Designing a minibinder against a Kineosporia sigma factor

A surface that mixes oily side chains with charged ones poses two chemical problems at once. A binder has to cover the nonpolar groups closely enough to displace water, while leaving each charge either solvated or paired with a partner. The target here, an RNA polymerase sigma factor from Kineosporia (possibly a single domain of it), offered such a surface, largely helical, with leucines and valines lying among arginines and aspartates.

Target sequence: MAADVGSAAPTGRGDYESLFPELWRKAYVVAYQVLGSQAQAEDAAQEAMAKAYSWWGRINKSPHGWVAKTAYTQAIDIARRQVRHQEVLGADDEDRPARGDARLEDRMDLTAAIERLPRRQREVIVLRYLADQSEADTAATLGMRVTTVRKHAQRGLATLGGHLASEVREV

Starting binder: MKKKISKYEKRYLYFLAVIILKSVYRKIKESPGGKDSEKLKQKFLEEYEKFEEYFKKNPIEDKKELLKKILKLFEMMIKVLKNE

Modelled complex:
């Protein structure tokens, strides 16, 4: 029904279709961890999957990792737009979601710490722990050795631990 | 401003840190020879399980106390991962 609009070769298109449920779930889970909203996580996952389709010929060796990274980036973009939107609207609560949703600003504290990490450390943290990927899969996705993945994870977690320690002192 | 802070909002304030802790917990628990193979790993698993049960039964209203528990686990996790 929908036209195939991708410029990539159709080779592996069946692989995209067969992997779609796994990839969508991975994208959704990562986005939800950032956003705390089912509707917004679905939006981020849909965008990540559309991009995966467009780039399929380049990513099909490590599609789970690629989709997870892309969903994280989309979720961060959505979260940043929502913070700006709420600042513009001010204190008017009439159209706010029910208070049962986690506060986006509070979730952004640790997410902001992740975003301040050097890029490779951030990518490793997202893949290893938000996307729950193995060291080997993370290494394959990022094109680095497993020992390098370990070092980046260790350094990134130590930095996040320092952020948590600072929050404890200030509270 | 008289808005009540929801219990769910307080629980979600630190969920990314807890998600990281949970991911490490599962990886250690499911690793080959992971059961009781190292005292530090065993202590981390036990403390995480205590935290998870405590959190389920006693939603922590005090942000500082919740952060202290999460920080303790995070530091322990870092030590476990350094001993690989």
């Amino acid at each position: 029904m929908a036209a195939d609009v991708g410029s990539a070769a159709p080779t592996g298109r069946g692989d995209y279709e067969s992997l779609f449920p796994e990839l969508w779930r991975k994208a959704y889970v990562v986005a939800y961890q950032v956003l705390g909203s089912q509707a917004q996580a679905e939006d981020a996952a849909q965008e990540a999957m559309a991009k995966a389709y467009s780039w399929w010929g380049r990513i099909n060796k490590s599609p789970h990792g690629w989709v997870a990274k892309t969903a994280y980036t989309q979720a961060i973009d959505i979260a940043r737009r929502q913070v700006r939107h709420q600042e513009v609207l001010g204190a008017d609560d009439e159209d706010r979601p029910a208070r049962g949703d986690a506060r986006l600003e509070d979730r952004m504290d640790l997410t902001a710490a992740i975003e301040r990490l050097p890029r490779r450390q951030r990518e490793v943290i997202v893949l290893r722990y938000l996307a729950d990927q193995s060291e080997a899969d993370t290494a394959a996705t990022l094109g680095m050795r497993v020992t390098t993945v370990r070092k980046h994870a260790q350094r990134g977690l130590a930095t996040l631990g320092g952020h948590l320690a600072s929050e404890v002192r200030e509270v | 401003m008289k808005k009540k802070i929801s219990k769910y909002e307080k629980r979600y304030l630190y969920f990314l840190a807890v998600i990281i802790l949970k991911s490490v917990y599962r990886k250690i628990k499911e690793s080959p020879g992971g059961k009781d193979s190292e005292k530090l790993k065993q202590k981390f698993l036990e403390e995480y399980e205590k935290f998870e049960e405590y959190f389920k039964k006693n939603p922590i209203e005090d942000k500082k106390e919740l952060l202290k528990k999460i920080l303790k686990l995070f530091e322990m996790m870092i030590k476990v991962l350094k001993n690989e």

The 84-residue binder met the target mainly through its second and fourth helices. Each trial made one or more replacements in the baseline, meaning the best design up to that point. Every structure and effect described here was predicted by computation, and none was measured.

1. In the model, Leu13→Lys rendered the binder far less sticky toward the target. The leucine, in the binder's second helix, had rested against target Asp106, whereas the lysine variant could not be placed reliably. A lysine might seem a natural partner for an aspartate, but target Arg103 and Arg107 lay in the same stretch and may have made a long, positive side chain unwelcome. The starting design remained the baseline.

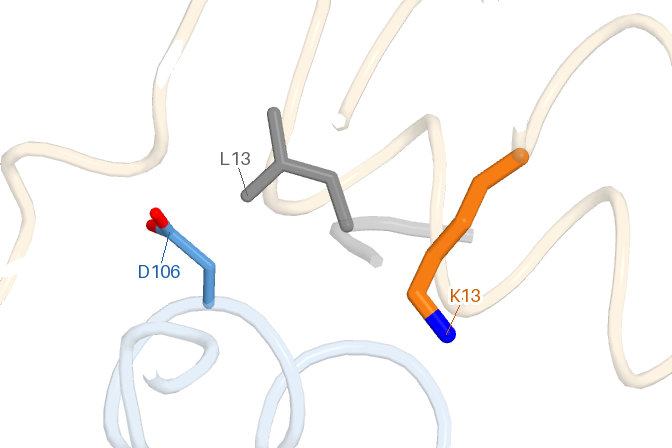
Leu13→Lys near target Asp106, with the variant laid onto the earlier pose, the old side chain in gray, the new one in orange and the target in blue. Throughout, dashed lines are the polar contacts of just the one model drawn; the text goes by what most predictions agree on, which may be fewer bonds.

2. In terms of predicted binding, Lys4→Phe was an improvement over the baseline. This position in the binder's first helix made no lasting contact with the target as either lysine or phenylalanine, so the contacts did not explain the gain. Phe4 was carried forward.

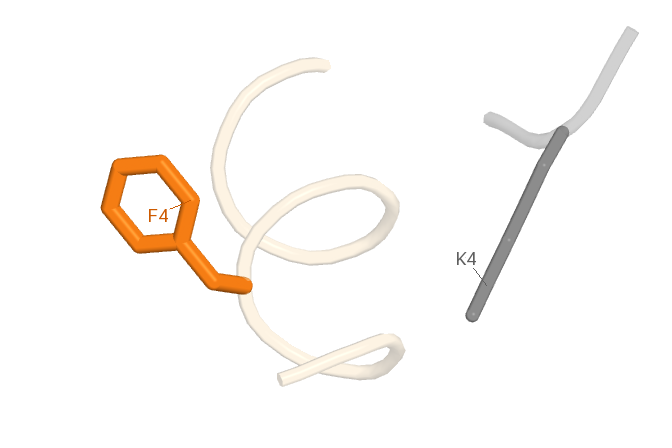
Lys4→Phe, with the old binder laid onto the new pose and no target residue near enough to draw.

3. With Lys27→Val + Leu71→Phe, the binder was expected to hold the target far less avidly. Binder Lys27, in the second helix, had formed a salt bridge with target Asp132 and, despite their like charges, lain against target Arg128 and hydrogen-bonded to its backbone. Valine, short and nonpolar, kept none of this. In the fourth helix, Phe71 covered target Leu164, Ala165 and Val168 as the leucine had, but the binder shifted and its Leu16 left target Gln33. The lost polar network was a plausible cause, although the bulkier ring could have contributed. Neither replacement was kept.

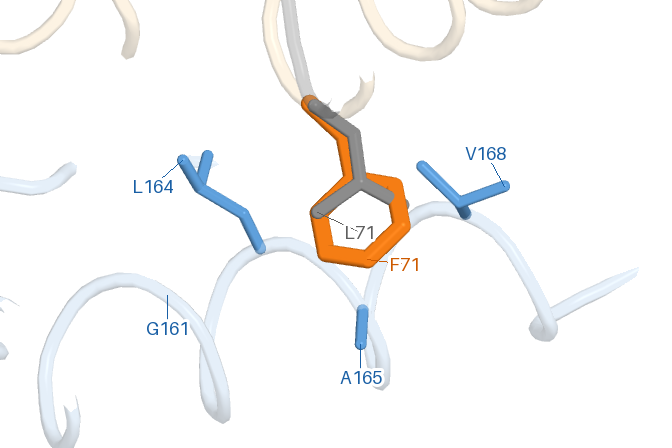
Leu71→Phe beside target Gly161, Leu164, Ala165 and Val168.

4. The Ile70→Phe + Phe74→Leu variant was predicted to show much weaker binding than the baseline. In the binder's fourth helix, Ile70 had only grazed target Leu164, while Phe74 had lain across target Leu157, Leu160, Gly161 and Leu164. The variant found no dependable placement and was dropped. A glycine among leucines leaves a hollow that can suit a flat ring, so removing that ring was the likelier problem, though crowding at position 70 could not be excluded.

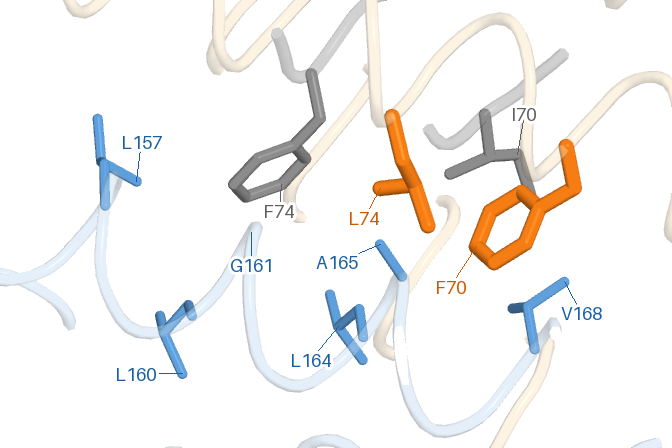
Ile70→Phe + Phe74→Leu with target Leu157, Leu160, Gly161, Leu164, Ala165 and Val168.

5. Leu13→Ala + Phe74→Met: a worse binder, by prediction. Ala13 gave up the packing against target Asp106 and merely brushed target Arg107 and Leu110. Met74 still reached target Leu160 and Leu164, but no longer Leu157 or Gly161, suggesting that a flexible chain only partly imitated the ring. Binder Ala17 also left target Leu164, and binder Lys64 lost its hydrogen bond to the backbone of target Val171. The loss could not be assigned to one replacement, and both were discarded.

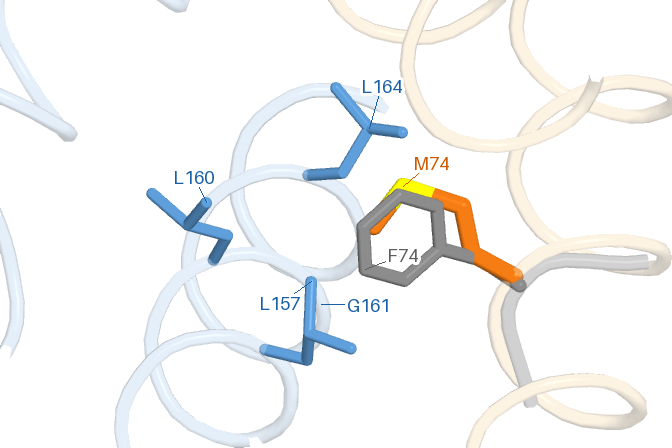
Phe74→Met with target Leu157, Leu160, Gly161 and Leu164.

6. As modelled, Tyr12→Asp + Lys63→His left the binder about as sticky toward the target as before. Tyr12, in a binder loop, had leaned on target Arg107, whereas the aspartate only skimmed target Asp109. In the fourth helix, His63 lost the lysine's contact with target Val171, while binder Leu13 gained one with target Glu167. Either the old contacts mattered little or the changes offset each other. The baseline stood.

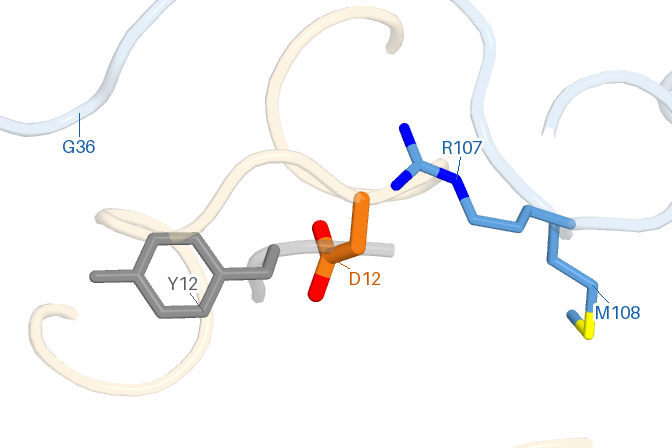
Tyr12→Asp near target Gly36, Arg107 and Met108.

7. In terms of computed binding, Phe74→Thr was a large step backward from the baseline. The ring had spanned the target's leucine patch around Gly161, and with threonine no trustworthy arrangement of the complex emerged. Because this replacement came alone, it showed that binder position 74 mattered in its own right. Threonine was probably too short and polar to cover the patch, and its branching next to the backbone also suits helices poorly. Phe74 stayed.

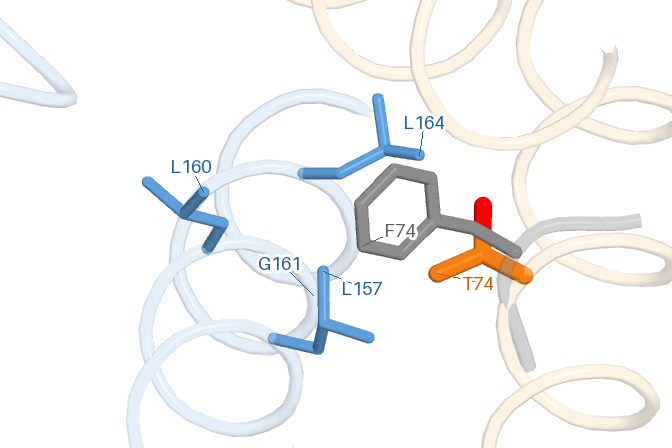
Phe74→Thr with target Leu157, Leu160, Gly161 and Leu164.

8. With Leu13→Gly + Lys63→Glu, the binder was predicted to bind less avidly. Gly13 traded packing on target Asp106 for glancing contact with target Met108, Asp109 and Leu110, and Glu63 no longer reached target Val171. Binder Ala17 and Leu67 also parted from target Leu164 and Val171, respectively. Glycine may have loosened the second helix, but its effect could not be separated from the charge reversal at position 63. The pair was set aside.

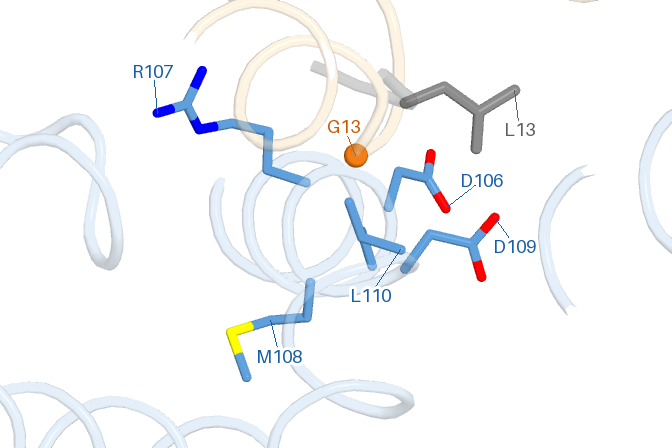
Leu13→Gly beside target Asp106, Arg107, Met108, Asp109 and Leu110.

9. The Ala17→Val + Ile70→Ser variant was expected to show weaker binding than the baseline. Both binder positions kept their relation to target Leu164, with residue 17 pressed against it from the second helix and residue 70 just reaching it from the fourth. Yet the binder moved, separating its Leu16 from target Gln33 and its Leu67 from target Val171. Extra bulk at one site or lost hydrophobicity at the other may have altered how the helices sat together. Neither change was retained.

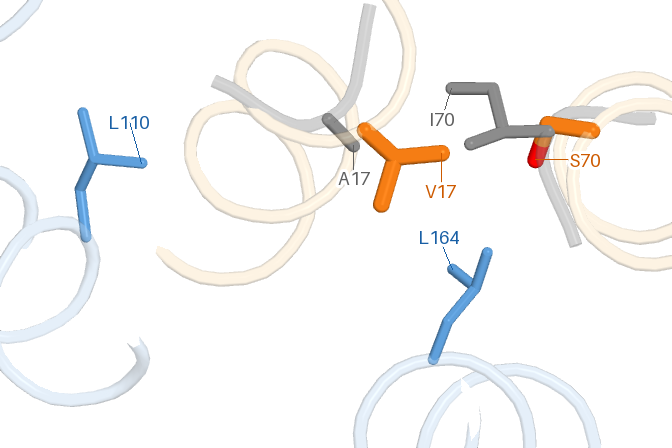
Ala17→Val + Ile70→Ser with target Leu110 and Leu164.

10. Lys27→Gln + Ile78→Phe: a worse binder in the model. Gln27 kept the hydrogen bond to the backbone of target Arg128 and made others to target Arg128 and Asp132, but a neutral amide could not preserve the salt bridge. In the fourth helix, Phe78 lay on target Gln154 and Ala158 instead of Leu157. The binder shifted, and its Leu67 left target Val171. The missing charge, the larger ring or both may have been responsible, and the baseline was unchanged.

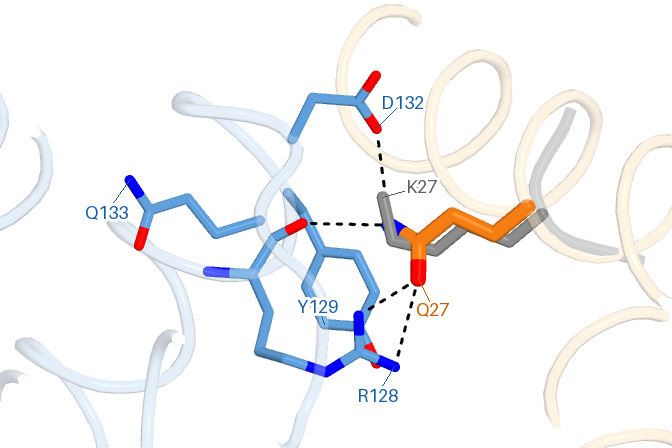
Lys27→Gln among target Arg128, Tyr129, Asp132 and Gln133.

11. In the prediction, Ile78→Val made the binder neither appreciably more nor less sticky toward the target. The smaller branched side chain stayed on target Leu157 and also met target Ala158, apparently doing much the same job. Binder Leu67 again lost target Val171, this time without evident cost, which suggested that this contact alone did not account for the earlier setbacks. Ile78 remained in the baseline.

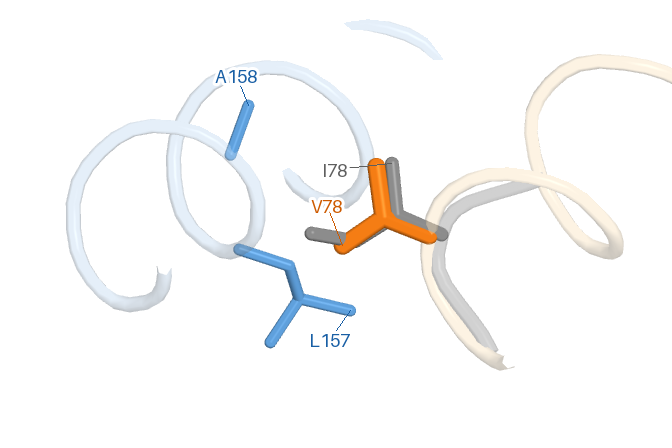
Ile78→Val beside target Leu157 and Ala158.

12. For modelled binding, Glu9→Tyr + Phe74→Tyr was a long step backward from the baseline. Position 9, in the binder's first helix, had no persistent target contact in either design. Tyr74 hydrogen-bonded to the backbone of target Leu157 and still covered target Leu157, Gly161 and Leu164, but lost Leu160. The binder settled differently: among other changes, its Leu16 moved from target Gln33 and Thr111 to Ile114, and its Met77 left target Leu157. Accommodating the hydroxyl may have displaced the interface, although Tyr9 was not tested separately. Both replacements were rejected.

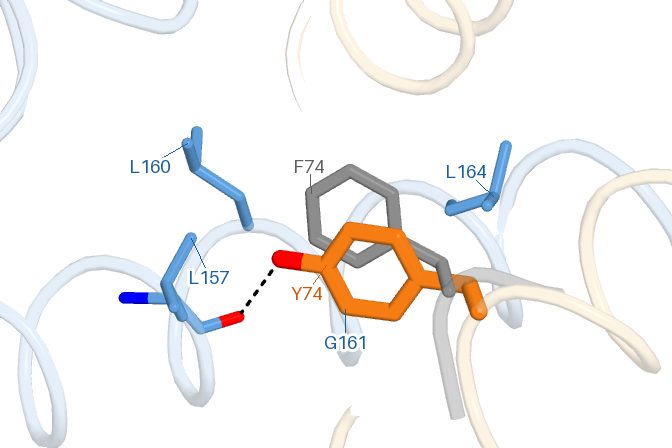
Phe74→Tyr with target Leu157, Leu160, Gly161 and Leu164.

13. With Leu13→Ser + Val24→Ala, the binder was expected to bind the target more avidly. Both second-helix side chains became smaller, and the pose shifted. Ser13 lightly touched target Asp106, Leu110 and Glu167 where leucine had packed against Asp106, and Ala24 only grazed target Tyr129, on which valine had rested. A small hydroxyl may have suited the acidic neighbours, or reduced bulk may have let the helix seat better, but neither replacement could be credited alone. Both joined Phe4 in the new baseline.

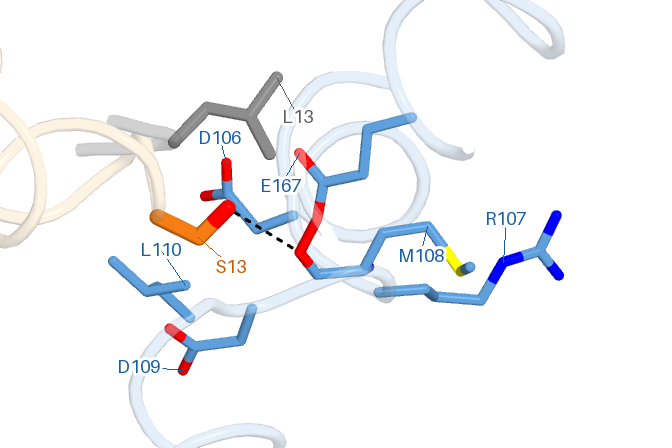
Leu13→Ser with target Asp106, Arg107, Met108, Asp109, Leu110 and Glu167.

14. The Lys3→Asp + Ile5→Phe variant was computed to bind more weakly than the baseline. Neither position in the binder's first helix held a stable target contact before or after. The pose changed, but the contacts gave no reason for the loss, and the pair was not carried forward.

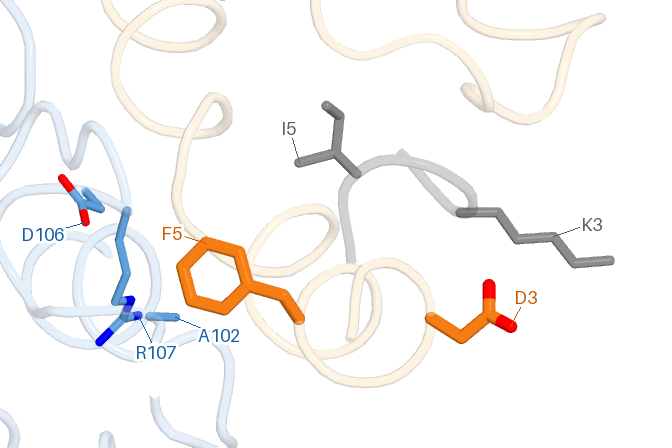
Lys3→Asp + Ile5→Phe with target Ala102, Asp106 and Arg107, the old binder laid onto the new pose.

15. Phe15→Tyr: essentially no change in predicted binding. In the binder's second helix, phenylalanine had made only slight contact with target Gln33, and tyrosine lay against it more fully. A hydroxyl is chemically compatible with a neighbouring amide, which may explain why it was tolerated, but the closer contact brought no clear advantage. Phe15 was retained.

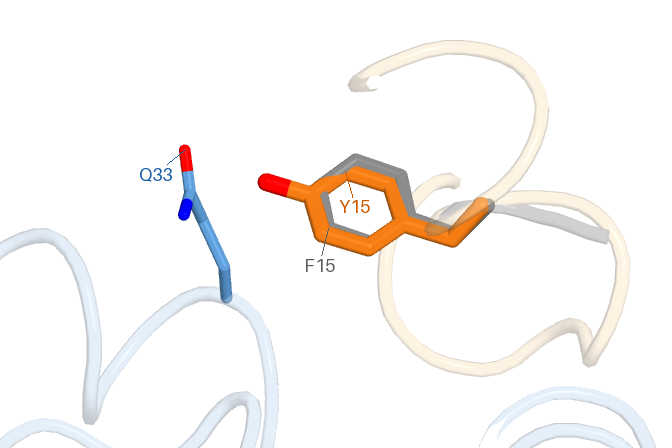
Phe15→Tyr beside target Gln33.

16. In the model, Lys2→Glu rendered the binder less sticky toward the target. Neither side chain, near the start of the binder's first helix, engaged the target consistently, so the cost of this charge reversal had no explanation in direct contacts. The baseline kept Lys2.

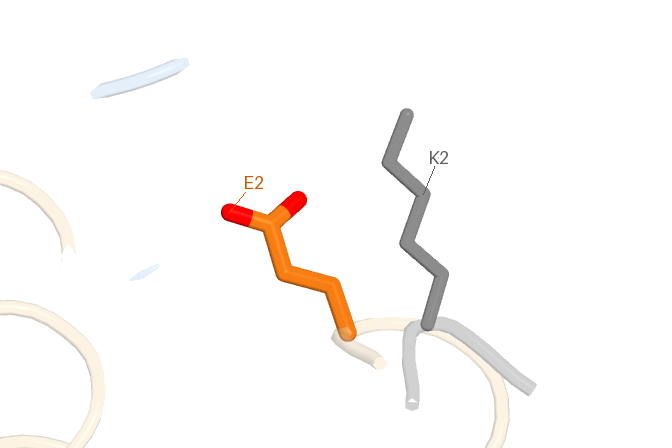
Lys2→Glu, with no target residue near enough to draw.

The best design overall carried Lys4→Phe + Leu13→Ser + Val24→Ala. It was predicted to bind far better than the starting design, and its interface was modelled with confidence.

Final binder: MKKFISKYEKRYSYFLAVIILKSAYRKIKESPGGKDSEKLKQKFLEEYEKFEEYFKKNPIEDKKELLKKILKLFEMMIKVLKNE

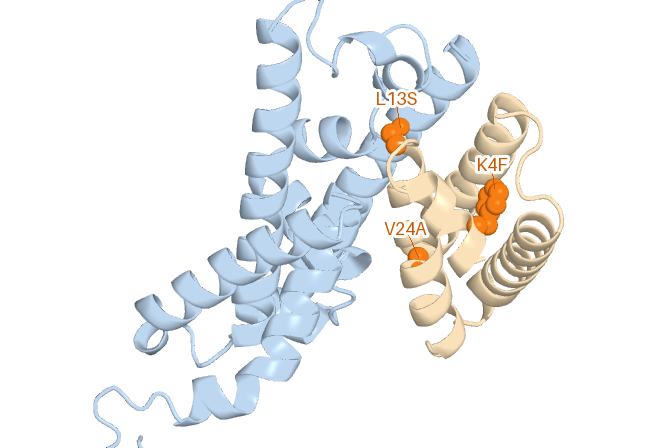
The whole final complex, with the target in pale blue, the binder in pale orange and the side chains that differ from the start as orange spheres.

Taken together, the predictions favored a binder whose fourth helix laid a hydrophobic strip along the target from Leu157 to Val171. The clearest preference was for phenylalanine at binder position 74, over target Gly161 and its surrounding leucines. Threonine there was very costly on its own, and paired variants containing leucine, methionine or tyrosine all fell behind. On either side, the favored designs had aliphatic residues, leucine at 71 and isoleucine at 78, with valine about as good at the latter. Pairs that put phenylalanine at either position fared worse.

Along the second helix, the favored design set binder Leu16 against target Gln33, Leu110 and Thr111, a small Ala17 against target Leu164, and Ile19 and Ile20 against target Gln33 and Tyr129, respectively. Binder Ser23, Arg26 and Lys27 met target Asp132 with a hydrogen bond and salt bridges, while Glu9 in the first helix hydrogen-bonded to target Tyr32. Most of these roles rested on the modelled structure alone, though both paired variants that removed the charge at 27 lost ground. The predictions also favored serine at 13 together with alanine at 24, and, for reasons the contacts did not reveal, phenylalanine at 4 and lysine at 2. They argued most clearly against placing lysine at binder position 13 or giving up the plain aromatic ring at 74.